Side-chain swaps in a minibinder against the ribonuclease P protein component

The target was the ribonuclease P protein component from Chloroflexota.

Target sequence: MLNRKFRLTRSNDFQRVKQKGTSFAHPIMILIKLPNPDPLLRIGISAGRTVGNAVLRNRAKRRMRASLKGFIPQLQIGWDLVFLARKPITDATYTELIGAEKQLLERAGLFKHENESSSG

Starting binder sequence: DEEEEELAIERFEDALDLFLYEFEKYYDVFKNIDLLVSMIYALGKEYGVDEDEVEYYVDDTLNDYYIEALYQ

Backbone model:
Amino acid sequence: MLNRKFRLTRSNDFQRVKQKGTSFAHPIMILIKLPNPDPLLRIGISAGRTVGNAVLRNRAKRRMRASLKGFIPQLQIGWDLVFLARKPITDATYTELIGAEKQLLERAGLFKHENESSSG
Amino acid sequence: DEEEEELAIERFEDALDLFLYEFEKYYDVFKNIDLLVSMIYALGKEYGVDEDEVEYYVDDTLNDYYIEALYQ
Repeated sequence: MLNRKFRLTRSNDFQRVKQKGTSFAHPIMILIKLPNPDPLLRIGISAGRTVGNAVLRNRAKRRMRASLKGFIPQLQIGWDLVFLARKPITDATYTELIGAEKQLLERAGLFKHENESSSG
Repeated sequence: DEEEEELAIERFEDALDLFLYEFEKYYDVFKNIDLLVSMIYALGKEYGVDEDEVEYYVDDTLNDYYIEALYQ
């Protein structure tokens, strides 16, 4: 479960991020990012009925929340993020979840220290 | 205590999954949203899950239903 301060939960917030945000696609999930004017990081996770029944959807979301937890300390503040599960996620290993999330977060430029010199 | 709270939440989550699976078979979700929400809160109370935490699961559940309507 994500810490309360990182939760994006309101339907209007999800809608705003989906409508105005920038999307990055992976075969098993989609990341959408939108700037937050406050120095906050909020993360929403959703799995539509195309993923499967309620058991499958909630399992996918719990696995995504668990795998994302380790990335959160590494991410920039000032963003609302929405992760959308896609149907193939039901067959994904935990390692594949981690890999997909890392790729998406890198492509979105969301890791801290992205602007640091790599001279070391 | 922390382990007991975590276990209670895990048991609640398992029960919620089964409840939603059954609810979706017999009810039109959009015609019965008030019933669905009230039953999720009742389930949370049965499993000793804090009401603020249950609210999170209510929002989490409803967002799945509504997000499909937005992303057709």

Every structure and binding outcome described here was predicted by computation, and none was measured.

In trial 1, D60F rendered the binder far less potent in predicted binding than the starting design, which remained the baseline. D60, on binder helix 3, had formed salt bridges with target K61 and R65. With phenylalanine there, the binder could not be placed reliably, suggesting that this basic patch needed an acidic partner.

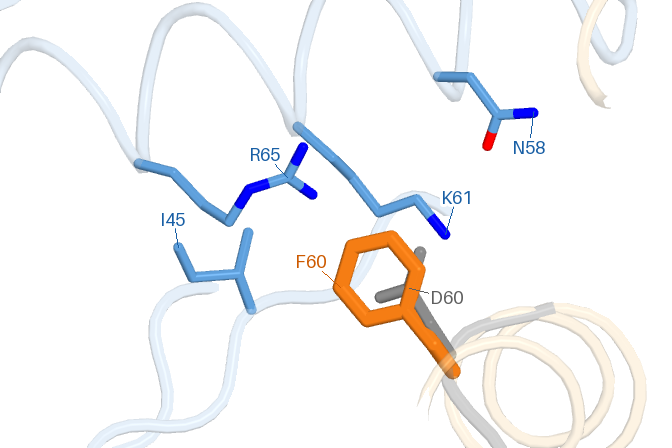
D60F beside target I45, N58, K61 and R65, with the old side chain gray, the new one orange and target residues blue. The close-ups each come from a single predicted structure, whose polar contacts are dashed; a bond that most other predictions lack is treated as absent in the text.

Once D59R was introduced in trial 2, the predicted interaction persisted essentially unaltered, and the swap was not kept. On helix 3, D59 had only grazed target T9. Arginine packed against T9 but brought a positive charge near target R10, so the two effects may have cancelled.

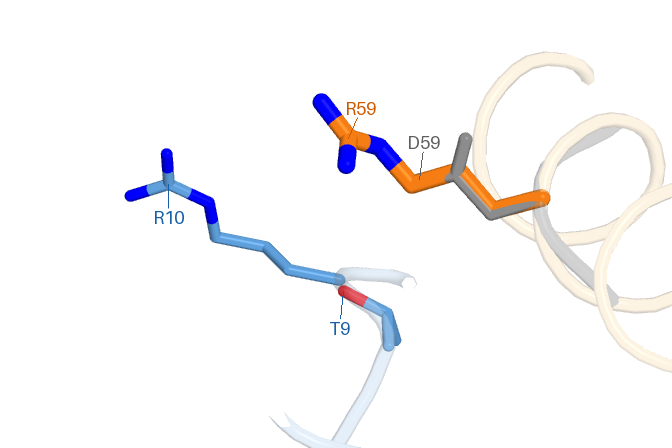
D59R with target T9 and R10.

In trial 3, E68D stabilized the modelled complex and entered the baseline. On helix 3, E68 had packed against target G48 and R49, with a salt bridge to R49 and a hydrogen bond to its backbone. The shorter aspartate only brushed R49 in this model. Elsewhere, binder D64 gained a salt bridge to target R57 and binder D59 packed against target T9, while binder I67 lost target F14. The shorter acid may have let the helix settle more favorably.

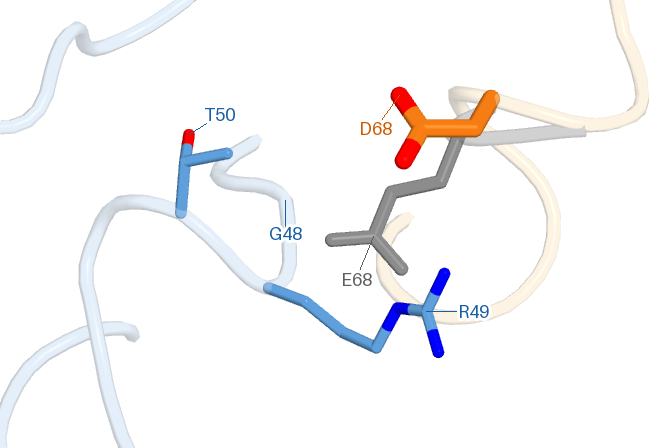
E68D with target G48, R49 and T50.

The Y56F variant of trial 4 was predicted to bind more tightly than the baseline, and the swap was carried forward with E68D. On helix 3, Y56 had rested against target R7 and T9 and hydrogen-bonded to R65. Phenylalanine gave up that bond but packed against target M1, R7, T9 and R65. Broader packing apparently mattered more here than the hydroxyl.

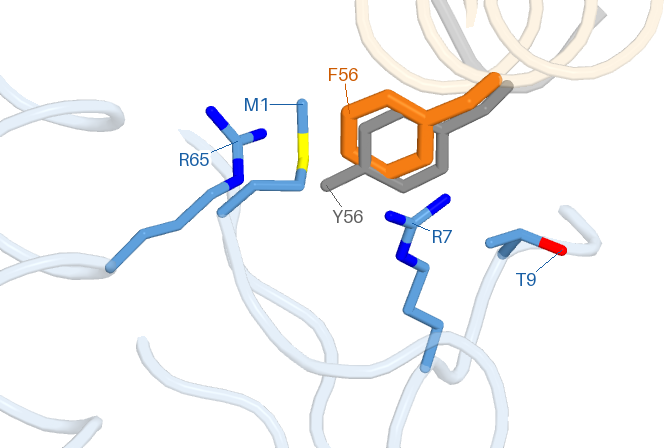
Y56F with target M1, R7, T9 and R65.

In trial 5, D52E left predicted binding neither appreciably stronger nor weaker, and the baseline stood. D52, on helix 3, had made marginal contact with target R4, and glutamate found no lasting partner. The swap preserved charge at a position that seemed peripheral.

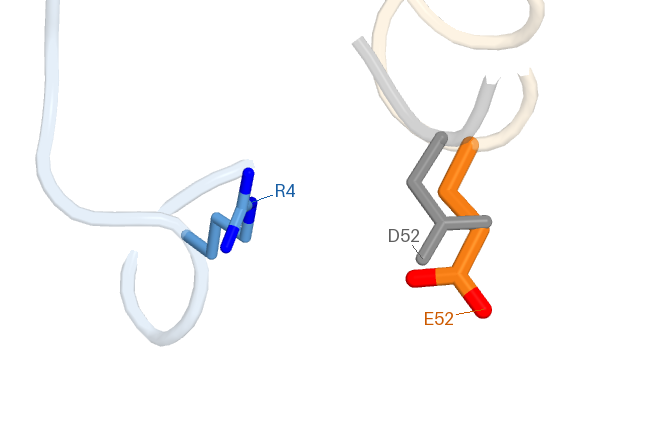
D52E with target R4.

Once F30Y was introduced in trial 6, the predicted interaction weakened, and the swap was dropped. Neither ring at this helix 2 position contacted the target consistently, so the contacts did not explain the loss.

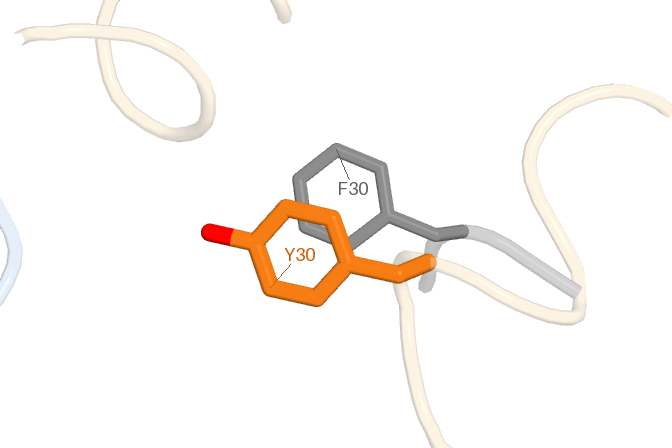
F30Y, with no target residue near enough to draw.

The computed outcome of Y65W in trial 7 was a less stable complex, so Y65 stayed. This helix 3 tyrosine only grazed target R57 in the baseline. Tryptophan packed against target R49, while binder Y66 and Y71 gained packing with target S11 and I30, respectively. The added contacts thus brought no benefit, and the cause of the loss was unclear.

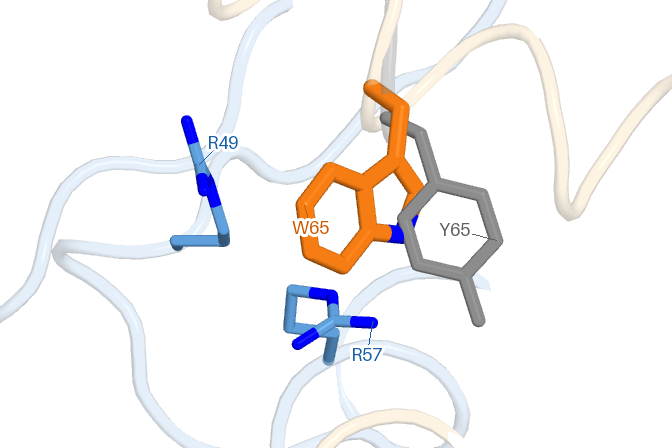
Y65W with target R49 and R57.

The I67V variant of trial 8 was expected to bind less tightly than the baseline and was set aside. From helix 3, I67 had reached target K18, S46 and L84. Valine, one carbon smaller, retained only K18, and binder Y57 also lost target M1. Isoleucine's extra reach probably filled this site better.

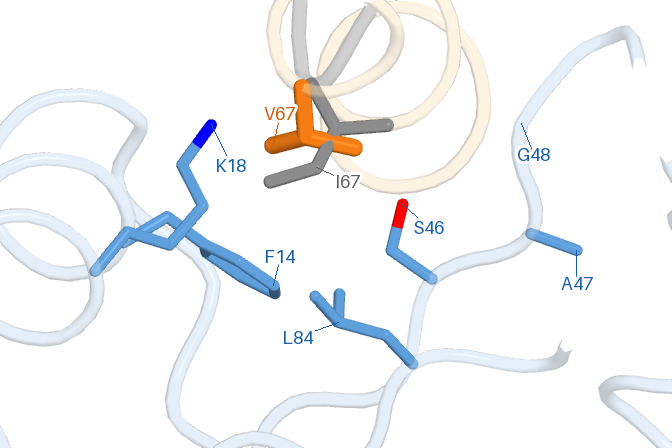
I67V with nearby target residues, including K18, S46 and L84.

In trial 9, V29A rendered the binder less potent in the prediction and was not kept. Neither residue at this helix 2 position engaged the target steadily, and new packing between binder Y66 and target S11 did not account for the decline. The smaller side chain may have loosened the binder's own fold.

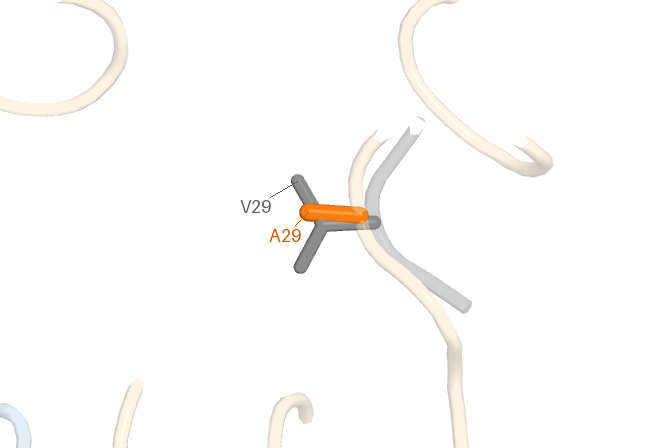
V29A, with no target residue close enough to show.

With L20I introduced in trial 10, the modelled interaction weakened, and leucine was retained. Both isomers packed from helix 1 against target A54. Binder D17 gained packing with target N58, and binder Y71 exchanged target K18 for I30. These shifts suggested that branching nearer the backbone altered how the binder sat.

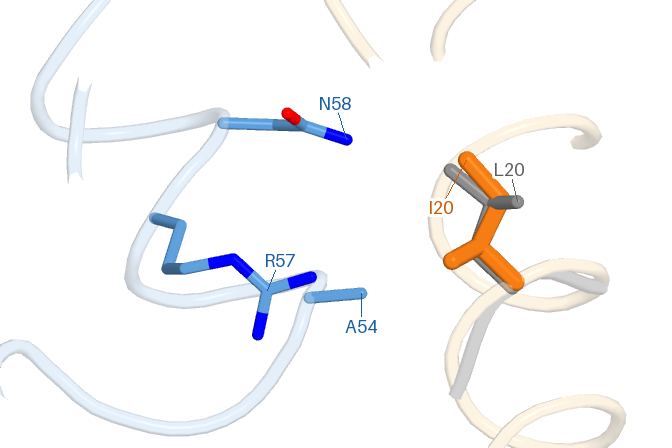
L20I with target A54, R57 and N58.

In trial 11, D68N greatly destabilized the predicted complex and was rejected. In the model of the current baseline, D68 packed against target G48 and R49, hydrogen-bonded to the R49 backbone and formed a salt bridge with its side chain. The similarly sized but neutral asparagine kept everything except the salt bridge, pointing to negative charge as the important feature.

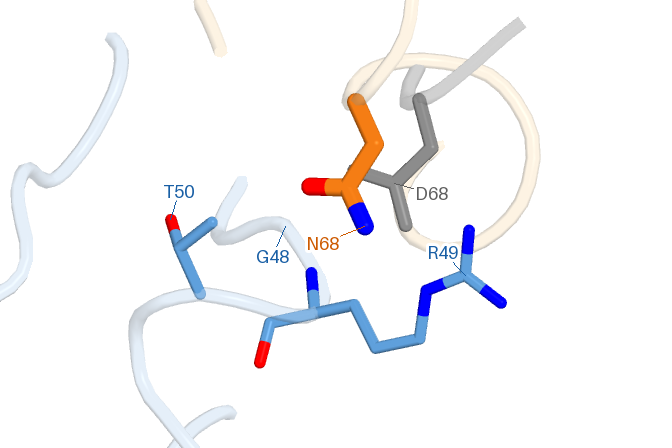
D68N with target G48, R49 and T50.

The D17Y variant of trial 12 was predicted to bind far less tightly than the baseline, which stood. On helix 1, D17 had packed against target V55, hydrogen-bonded to N58 and formed a salt bridge with R62. Tyrosine instead lay against target A54 and N58 and hydrogen-bonded to K61. Despite gains elsewhere, including a salt bridge from binder D14 to target R62, binder L20 and D60 lost their respective packing with target A54 and K61, and binder D64 lost its bridge to target R57. The ring appeared to displace neighboring contacts as well as remove a useful charge.

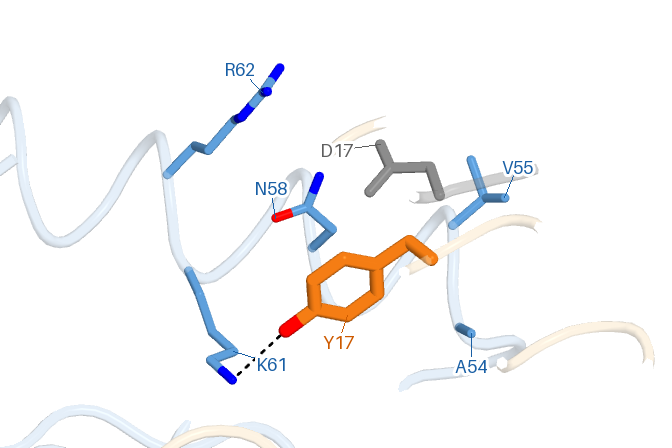
D17Y with target A54, V55, N58, K61 and R62.

In trial 13, D17W rendered predicted binding far weaker and was discarded. Tryptophan hydrogen-bonded to target N58 and packed against N58 and R62, but could not form the salt bridge. Binder D14 again paired with R62, and binder L20, D60 and D64 lost the same contacts as with tyrosine. Both results suggested a site suited to a small acid.

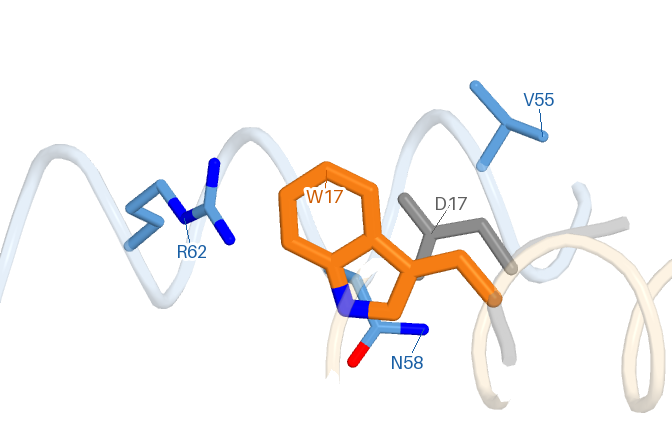
D17W with target V55, N58 and R62.

Once Y66T was introduced in trial 14, the computed interaction weakened sharply, and tyrosine stayed. Both residues only skimmed target S11, leaving the loss unexplained by contacts. Threonine, which branches near the backbone and is a poor helix former, may have unsettled helix 3.

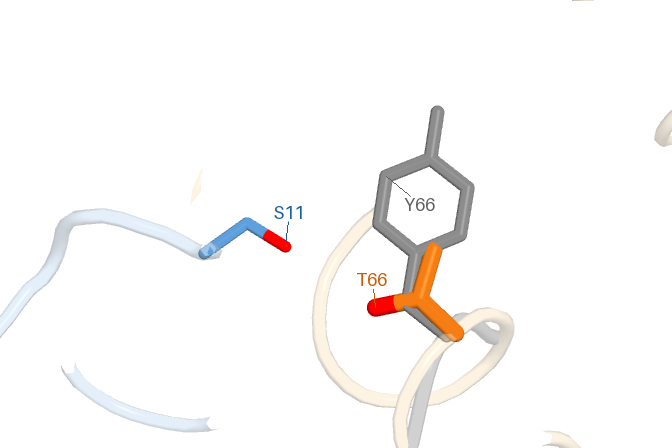
Y66T with target S11.

The predicted outcome of E24W in trial 15 was a much less stable complex, and the baseline was retained. E24, on helix 1, had formed a salt bridge with target R57, whereas the tryptophan variant had no dependable binding arrangement. Lost charge, added bulk or both could have been responsible.

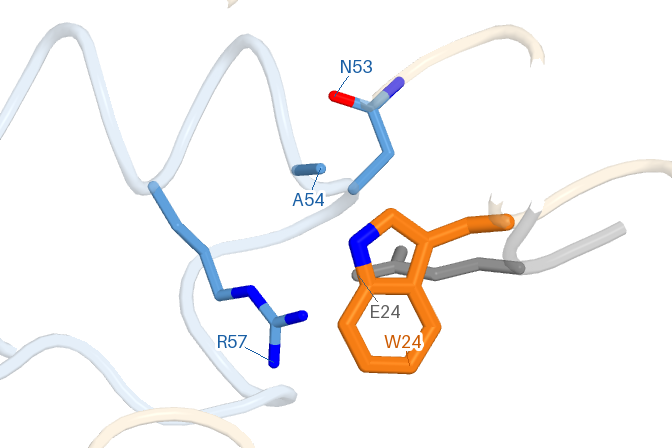
E24W with target N53, A54 and R57.

The L20R variant of trial 16 was expected to bind far less tightly than the baseline and was dropped. Leucine had packed against target A54, but with arginine the binder's placement became uncertain. A positive charge was probably unwelcome near target R57 and K61, and the earlier isoleucine result suggested that shape also mattered.

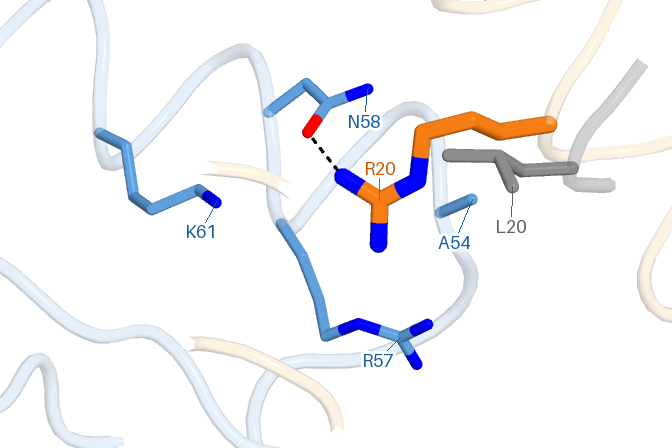
L20R with target A54, R57, N58 and K61.

In trial 17, D59G rendered the binder less potent in predicted binding and was not adopted. Aspartate had lightly touched target T9 and R10, and glycine grazed only T9. Binder E53 gained packing with target R4, while binder E13 lost its salt bridge to target R62. Since arginine had been tolerated here, glycine's flexibility within helix 3 was a likelier cause than loss of the acid.

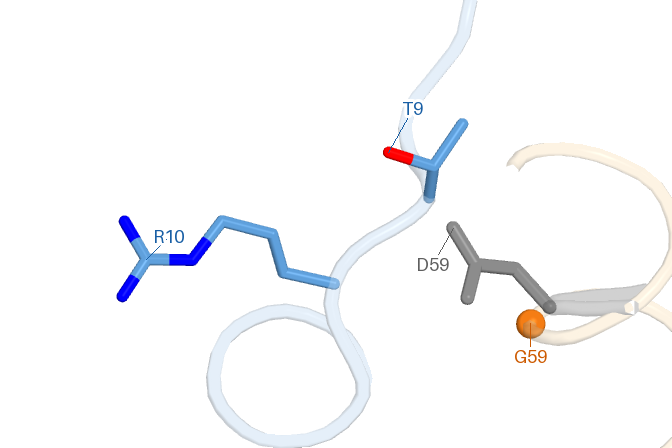
D59G with target T9 and R10.

The best design overall carried E68D and Y56F. It was predicted to bind far better than the starting design, and its interface was modelled with confidence.

Final binder sequence: DEEEEELAIERFEDALDLFLYEFEKYYDVFKNIDLLVSMIYALGKEYGVDEDEVEFYVDDTLNDYYIDALYQ

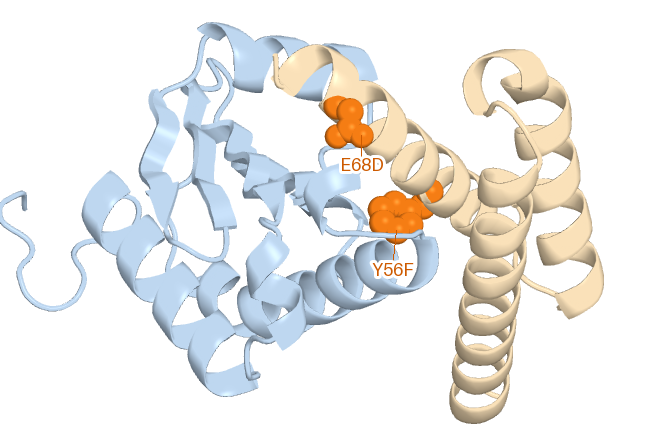
The final complex, with the target pale blue, the binder pale orange and the swapped side chains F56 and D68 as orange spheres.

Overall, the predictions favored a binder that presented acids from helices 1 and 3 to the target's basic surface. Binder D17 paired with target R62, E24 with R57, D60 with K61 and R65, and D68 with R49, where aspartate outperformed both glutamate and asparagine. Binder E13, E53 and D64 made further salt bridges but were not tested. Among these charges, the models favored well-fitted nonpolar side chains: leucine at binder position 20 against target A54, phenylalanine at 56 against M1, R7, T9 and R65, and isoleucine at 67 against K18, S46 and L84.

The predictions disfavored replacing the paired acids with aromatic or other neutral residues, placing arginine or isoleucine at binder position 20, shortening I67, enlarging Y65, and introducing glycine at 59 or threonine at 66. They also favored retaining binder V29 and F30, although neither made steady contact with the target.